# Fitting a nanobody to a four-helix bundle

The target was a four-helix bundle protein from the Microgenomates group, or possibly one domain of it. The site consisted mainly of a loop and the helices beside it.

Target sequence: MKTYDIHERIYKFTVRVIVLVNKLPKTPSNLVIITQILRSVTSMGANDQEADGTLTKKDFINKFGIVRKENKETNFWLRLIADTNSKEIEKEAIEILAEGKELVAIISSILNKTRKK

Starting nanobody: QVQLVESGGGSVQAGGSLRLSCAASGNIRSISLFGWFRQGPGKEREGVASIRPARGTTYYTDSVKGRFTISQDNAKNTIYLQMNSLKPEDTAMYFCAGITERNALTGLMEDYNYWGRGTQVTVSS

Modelled complex:
């Protein structure tokens, strides 16, 4: 597995979320969710970029910990989107959420390995 | 195997500039992350900057951010560290290093496989 595979997966996840969000009807609830999920997923992507190539364990754990936190929040918003929109939106949101959950597990494993170093 | 050779060190007055070079040879395409490290008198070796050759992305420690720039010249297989606004605290032996592990997410010192011999930088007040 390449050193940048997780970074590329996170970037692609970010893109998939943004593309889904652009499809949402502009209902009052969706407008709130759109604002929140765009903040969390873009923060996830940006903090991932800042964690890349860090030179201390402390800096990596701090930045990548934020990635995990924002990933979990994004997953929550994806679940709300799935539960409150059309069947077509639900299907896409659930597929993206499945990747988001896998990413939380991978990121958690990476953080645990880094702490034990 | 990879070999890394630093050059460009020297003495300079505070506020001055120096450009360090790291010439890479051998199986350099196996390097996933290049880093500059430094070790001051009586201090532990510490990271300064890193660059991912494939993406061109960079990282800097807070103490050098805005003053130092890491860059690469793929045609010459050379990594540079441009050091501006130098301070006496920057006085150190500077080392170039590389990681060959494809899944290395960080540039932690213990993960570097290849190290140069170092080049001395001395900044007088």
């Amino acid at each position: 597995m390449k050193t940048y595979d997780i970074h590329e997966r996170i970037y692609k996840f970010t893109v998939r979320v943004i593309v889904l969000v652009n499809k949402l009807p502009k209902t009052p609830s969706n407008l709130v969710i759109i604002t929140q999920i765009l903040r969390s997923v873009t923060s996830m992507g940006a903090n991932d970029q800042e964690a890349d190539g860090t030179l201390t364990k402390k800096d990596f754990i701090n930045k990548f910990g934020i990635v995990r936190k924002e990933n979990k929040e994004t997953n929550f918003w994806l679940r709300l989107i799935a539960d409150t929109n059309s069947k077509e939106i639900e299907k896409e949101a659930i597929e993206i959420l499945a990747e988001g959950k896998e990413l939380v597990a991978i990121i958690s494993s990476i953080l645990n390995k880094t702490r034990k170093k | 195997q990879v070999q890394l050779v630093e050059s460009g060190g020297g003495s300079v007055q505070a506020g001055g500039s120096l450009r360090l070079s790291c010439a890479a040879s051998g199986n350099i395409r196996s390097i996933s992350l290049f880093g500059w490290f430094r070790q001051g008198p009586g201090k532990e070796r510490e990271g300064v900057a890193s660059i991912r050759p494939a993406r061109g992305t960079t990282y800097y420690t807070d103490s050098v951010k805005g003053r130092f720039t890491i860059s690469q010249d793929n045609a010459k297989n050379t990594i540079y560290l441009q050091m501006n606004s130098l301070k006496p605290e920057d006085t150190a032996m500077y080392f170039c290093a590389g990681i060959t592990e494809r899944n290395a997410l960080t540039g932690l010192m213990e993960d570097y496989n290849y190290w140069g011999r170092g080049t001395q930088v001395t900044v007088s007040s």

Nothing was measured experimentally; all structures and binding effects were computational predictions. Numbering runs sequentially along each chain, without an antibody scheme.

Initially, all three of the binder's variable loops (CDRs) met the target loop running from D52 to T56. Each round applied one or more swaps to the incumbent, the best binder so far, and was judged against it.

## CDR3 and neighbouring CDR1

Round 1 made two CDR3 swaps, A to V at position 104 and E to T at position 110. The alanine had no lasting target contact, and the glutamate only grazed target K117.

The pair was predicted to strengthen binding and was carried forward. Neither new residue held a steady contact, and binder T57 lost its hydrogen bond to target D52, so the contacts did not explain the gain.

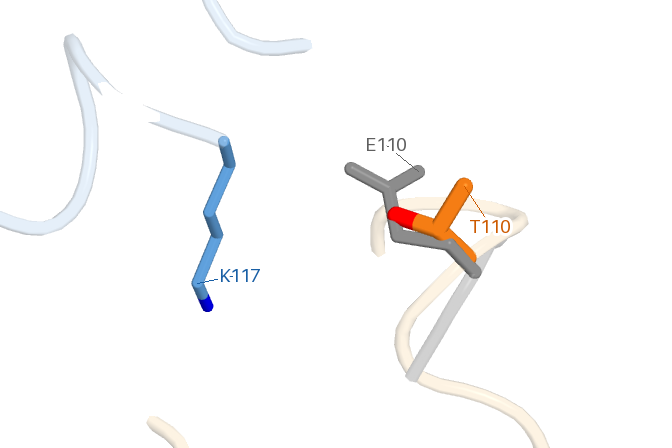
E to T at position 110 near target K117, with the old side chain gray, the new one orange and target residues blue. Throughout, dashed lines are the polar contacts of just the one model drawn; a bond that most other predictions lack is treated as absent in the text.

Round 2 combined L to F at position 33 in CDR1 with L to P at position 105 and G to T at position 107 in CDR3. Binder L33 had rested on target G53. L105 had lain against target I6, H7, F60 and I110 and bonded backbone to backbone with G53, as binder G107 did with target T54.

This variant was expected to be a much stronger binder and became the incumbent. Its F33 covered target D52 and G53, while P105 stayed against target I110 and accepted a backbone hydrogen bond from H7. T107 hydrogen-bonded to the target backbone at G53 and T54. Elsewhere, binder R102 gained a salt bridge to target D52, and binder F37 and S50 met target L55. Proline may have stiffened CDR3 while threonine gripped exposed backbone, but no single swap could be credited.

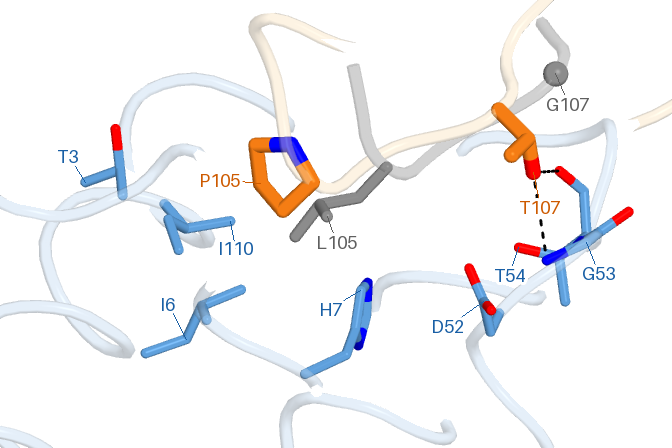
L to P at position 105 and G to T at position 107, with target H7, G53, T54 and I110.

Round 3 tried R to Y at position 102 and P to L at position 105. The CDR3 arginine had paired with target D52 and hydrogen-bonded to H7; the proline had contacted target H7 and I110.

Binding was predicted to weaken, and the incumbent stayed. The tyrosine merely brushed target Y4, and the leucine kept only target I110. Losing the polar links probably mattered.

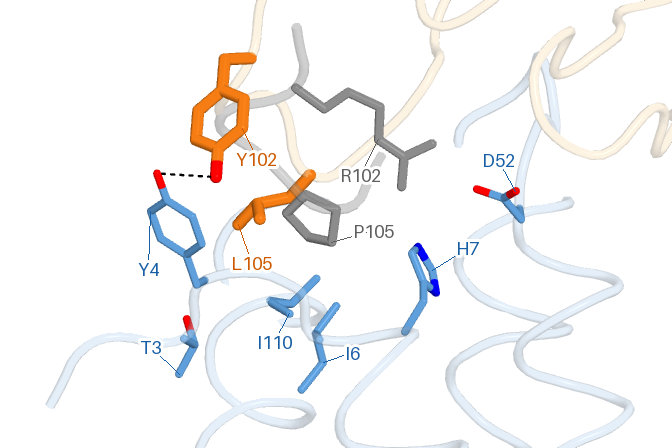
R to Y at position 102 and P to L at position 105, with target Y4, H7, D52 and I110.

Round 4 introduced F to N at position 33 and N to W at position 103. Binder F33 had covered target D52 and G53, whereas N103 had no regular partner.

The swaps were predicted to weaken binding greatly and were dropped. Binder N33 hardly reached that patch and W103 only skimmed target K2, although binder R52 gained packing against target D52. A small amide was plausibly a poor substitute for a broad ring over glycine, but the tryptophan may also have contributed.

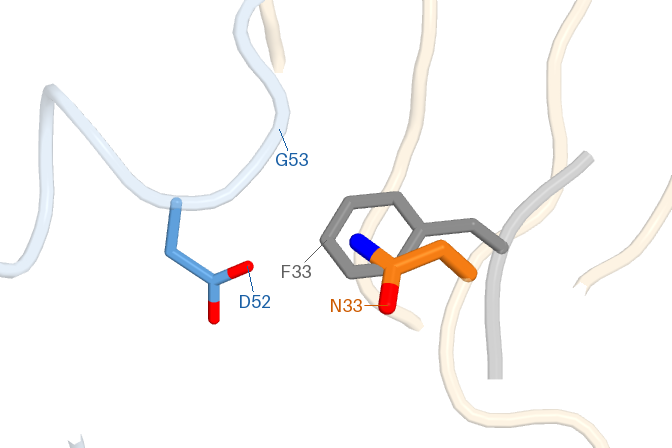
F to N at position 33, with target D52 and G53.

Round 5 changed T to D at position 106, L to F at position 108 and D to G at position 111, all in CDR3. The threonine had touched target F60 and hydrogen-bonded to K117, the leucine had lain along target L55 and T56, and the aspartate had grazed target K117.

A far weaker binder was expected, so the incumbent remained. The variant could not be placed reliably on the target. A charge beside target F60 and extra flexibility from glycine were both possible causes.

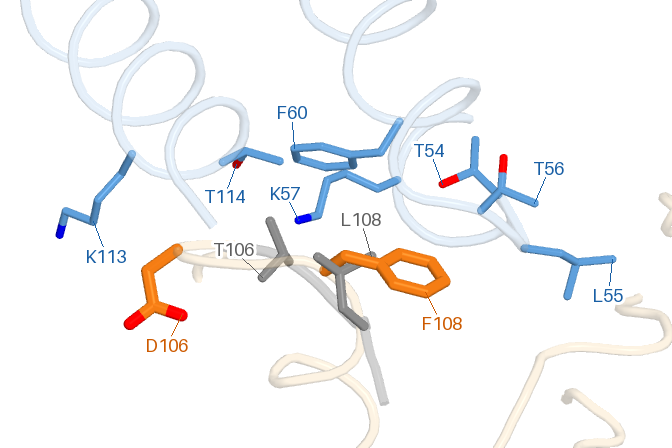
T to D at position 106 and L to F at position 108, with target L55, T56 and F60.

## Binder position 102, opposite target H7 and D52

Round 6 tested R to Y at position 102 alone, replacing the arginine that linked target H7 and D52.

This swap was predicted to weaken binding sharply and was discarded. The nanobody shifted, bringing the tyrosine against target R79 and L97, away from the original site. That suggested the arginine helped hold the binder in register. The same swap had cost less alongside leucine 105 in round 3, a reminder that effects need not add up.

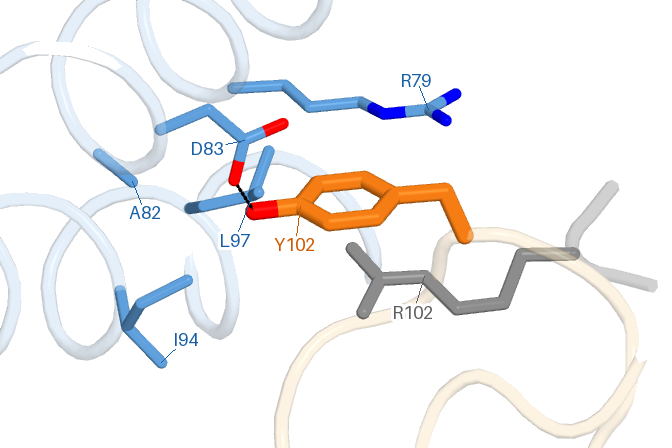
R to Y at position 102 near target R79 and L97, with the old binder laid onto the new pose.

Round 7 swapped R to E at position 102, reversing the charge facing target D52 and H7.

The result was expected to be a weaker binder and was not kept. Glutamate found no stable partner, and binder P105 lost its bond to target H7, though binder D111 regained a salt bridge with target K117. An acid could not replace arginine's pairing with target D52, which likely explained the decline.

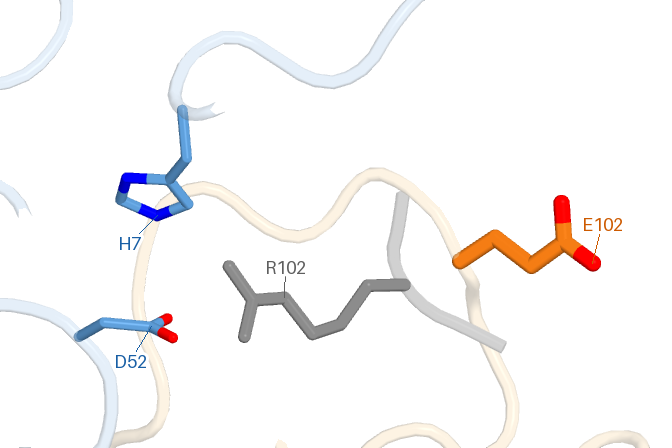
R to E at position 102, with target H7 and D52.

## The target loop and its flanking helices

Round 8 paired F to L at position 33 with T to I at position 107. The ring had covered target D52 and G53, and the threonine had bonded to the target backbone at G53 and T54.

Together they were predicted to weaken binding severely, leaving the incumbent in place. No dependable complex emerged. Isoleucine is branched like threonine but lacks its hydroxyl, so lost hydrogen bonding may have compounded the removal of the ring.

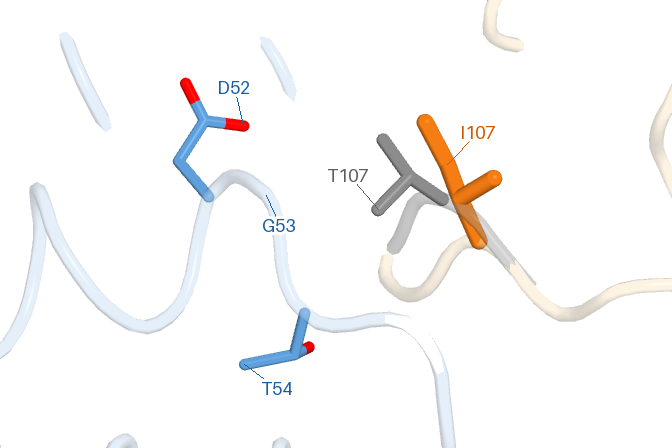
T to I at position 107, with target D52, G53 and T54.

Round 9 made the CDR3 swaps L to A at position 108 and Y to F at position 112. Both old residues had leaned on target L55, and the leucine also on T56.

Expected to be a much weaker binder, this design was set aside. Its placement was uncertain. Thinner packing around target L55 was a reasonable guess, though the missing tyrosine hydroxyl could also have mattered.

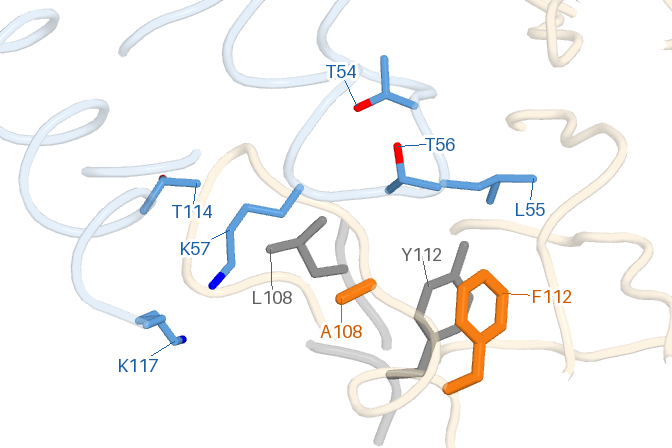
L to A at position 108 and Y to F at position 112, with target L55, T56 and K57.

Round 10 changed P to F at position 105, where proline had sat against target I110 with its backbone bonded to target H7.

The swap was predicted to weaken binding, so proline stayed. Phenylalanine reached target I6 as well as I110, and binder T106 and D111 gained contacts. However, binder R102 lost its salt bridge to target D52, and binder L108 left target L55. The added packing apparently did not repay the disturbance to CDR3.

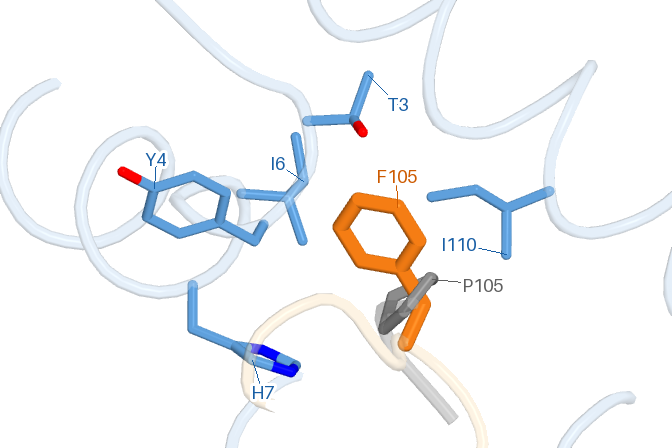
P to F at position 105, with target I6, H7 and I110.

Round 11 tried Y to F at position 59 in CDR2. The tyrosine had stretched across target G53, T54, L55 and D59, hydrogen-bonding to that aspartate.

Binding was predicted to weaken greatly, and the swap was rejected. There was no trustworthy bound structure to inspect. Because only a hydroxyl had been removed, its bond to target D59 was probably an important anchor.

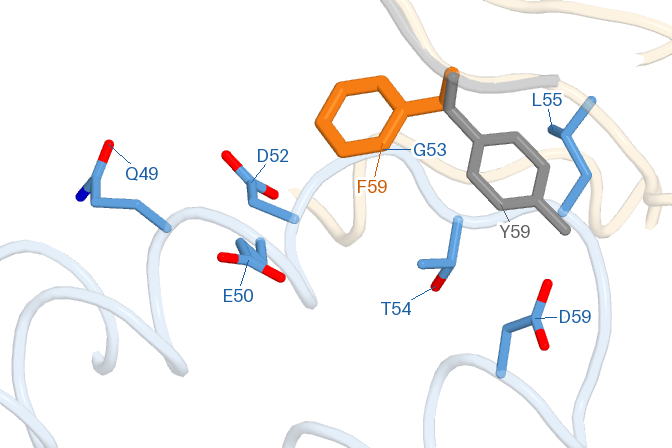
Y to F at position 59 near target G53, T54, L55 and D59, with the variant laid onto the earlier design's pose.

Round 12 combined R to L at position 102 with N to R at position 103. Binder R102 had engaged target H7 and D52, while the asparagine had made no consistent contact.

This was expected to give a weaker binder, and the incumbent held. The leucine just grazed target Y4, the new arginine just grazed target T3, and binder P105 lost its bond to target H7. Moving the positive charge along by one residue seemingly could not replace the salt bridge.

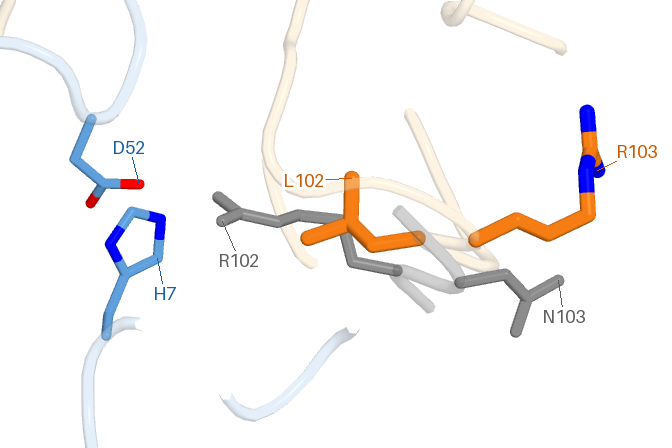
R to L at position 102 and N to R at position 103, with target H7 and D52.

Round 13 swapped S to T at position 50 in CDR2. The serine had hydrogen-bonded to the backbone of target G53 and nestled against L55.

The change was predicted to weaken binding substantially and was not retained. The complex could not be modelled with confidence. Since threonine keeps the hydroxyl, its extra methyl group may have crowded a tight spot.

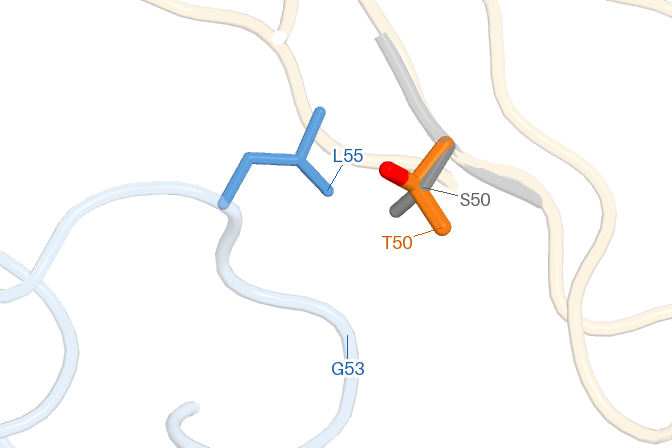
S to T at position 50 near target G53 and L55, with the variant laid onto the earlier design's pose.

Round 14 brought together F to L at position 33, R to Y at position 102 and P to L at position 105. Between them, the old residues had contacted target H7, D52, G53 and I110.

A much weaker binder was expected, and none of the swaps survived. Binder L33 kept only target G53, binder L105 kept only target I110, and the tyrosine had no steady partner. The combined losses at target H7 and D52 offered a likely explanation.

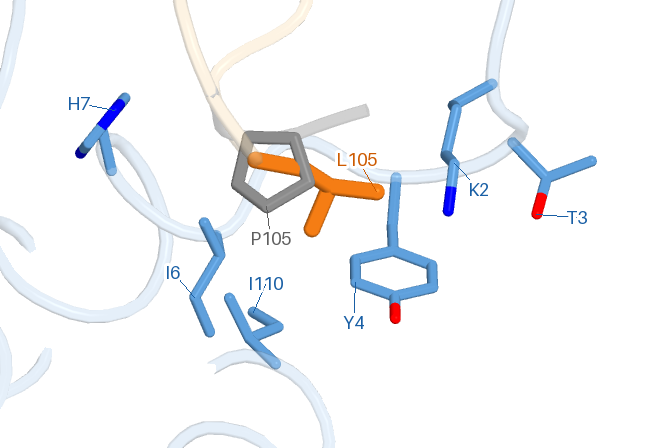
P to L at position 105, with target I6, H7 and I110.

## CDR3 positions 104 and 108

Round 15 changed V to S at position 104, where valine had made no persistent target contact.

Serine was predicted to strengthen binding, and this design became the incumbent. The new residue lightly touched target Y4 and K117. A small polar group may have suited this edge better than a hydrophobic one, although such faint contacts explained little.

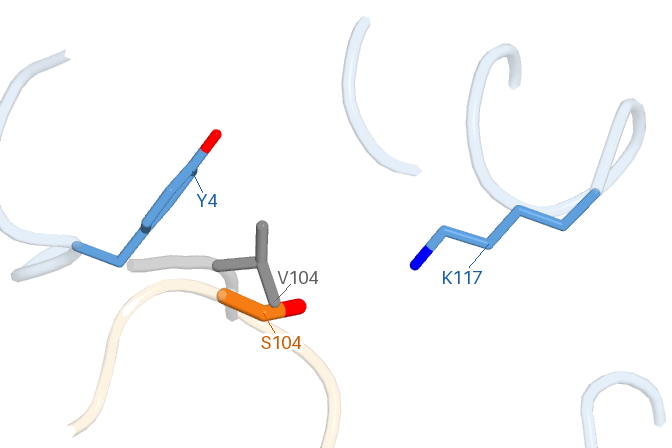
V to S at position 104, with target Y4 and K117.

Round 16 tested L to F at position 108 alone. In the new incumbent, the leucine lay along target L55, T56 and K57.

Predicted binding was essentially unchanged, so leucine stayed. The ring kept those partners and added target F60 and T114, but binder T106 lost its hydrogen bond to target K117, perhaps cancelling the gain. This tolerance suggested that phenylalanine alone had not caused the decline in round 5.

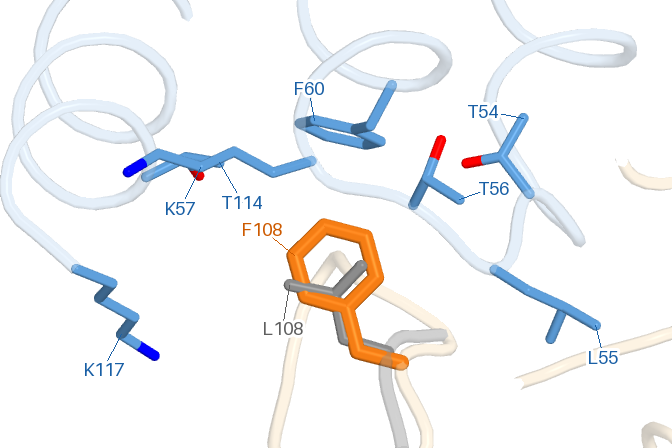
L to F at position 108, with target L55, T56, K57, F60 and T114.

Round 17 combined S to T at position 104 with L to P at position 108. The serine had brushed target Y4 and K117, and the leucine had followed target L55 through K57.

The pair was predicted to weaken binding markedly and was dropped. The nanobody moved, leaving its T104 without a steady contact and P108 against target T54. Binder P105 lost its bond to target H7, and binder T106 left target F60. Proline may have distorted CDR3 here, though its effect was not isolated.

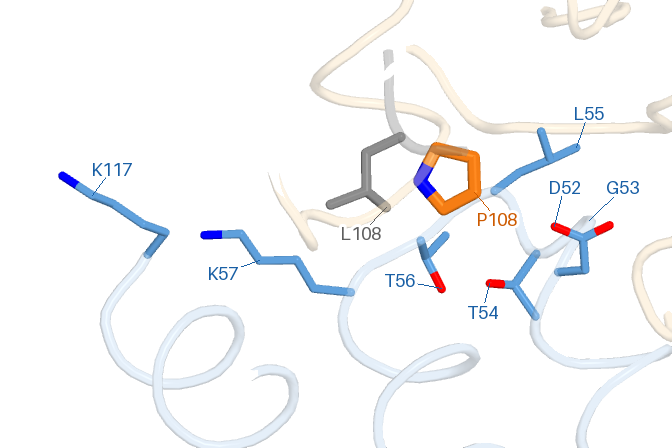
L to P at position 108, with target T54, L55, T56 and K57.

## The interface as a whole

The best design came from round 15 and was expected to be a much stronger binder than the starting nanobody. It carried F33, S104, P105, T107 and T110.

Final nanobody: QVQLVESGGGSVQAGGSLRLSCAASGNIRSISFFGWFRQGPGKEREGVASIRPARGTTYYTDSVKGRFTISQDNAKNTIYLQMNSLKPEDTAMYFCAGITERNSPTTLMTDYNYWGRGTQVTVSS

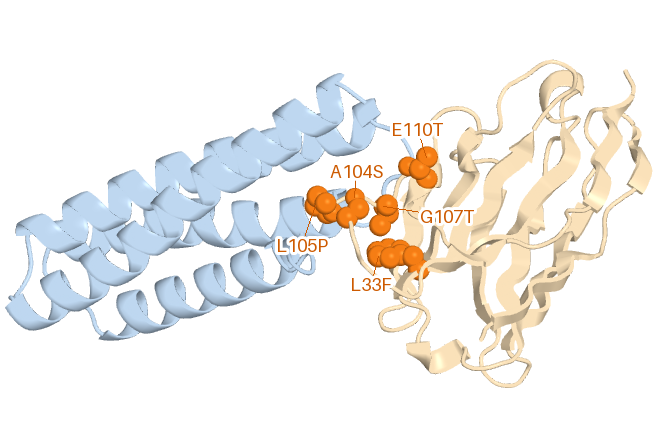
The whole final complex, with the target pale blue, the binder pale orange and side chains that differ from the start as orange spheres.

The predictions favored a close fit around the target loop, secured by precisely placed polar groups. Single swaps supported a small serine at binder position 50 against the backbone of target G53, a tyrosine at 59 bonding to target D59, and an arginine at 102 pairing with target D52. They also favored proline over phenylalanine at 105, beside target H7 and I110, and serine over valine at 104.

Combined swaps pointed, less directly, to an aromatic ring at binder position 33 over target D52 and G53, and to threonines at 106 and 107 for both packing and hydrogen bonding. Position 108 accepted either leucine or phenylalanine, joining binder F37 and Y112 around target L55.

The predictions disfavored enlarging binder residue 50, removing the hydroxyl at 59, and neutralizing or reversing the charge at 102. Designs with alanine or proline at 108 also fared poorly, and extra bulk brought no predicted benefit where it displaced an existing polar contact.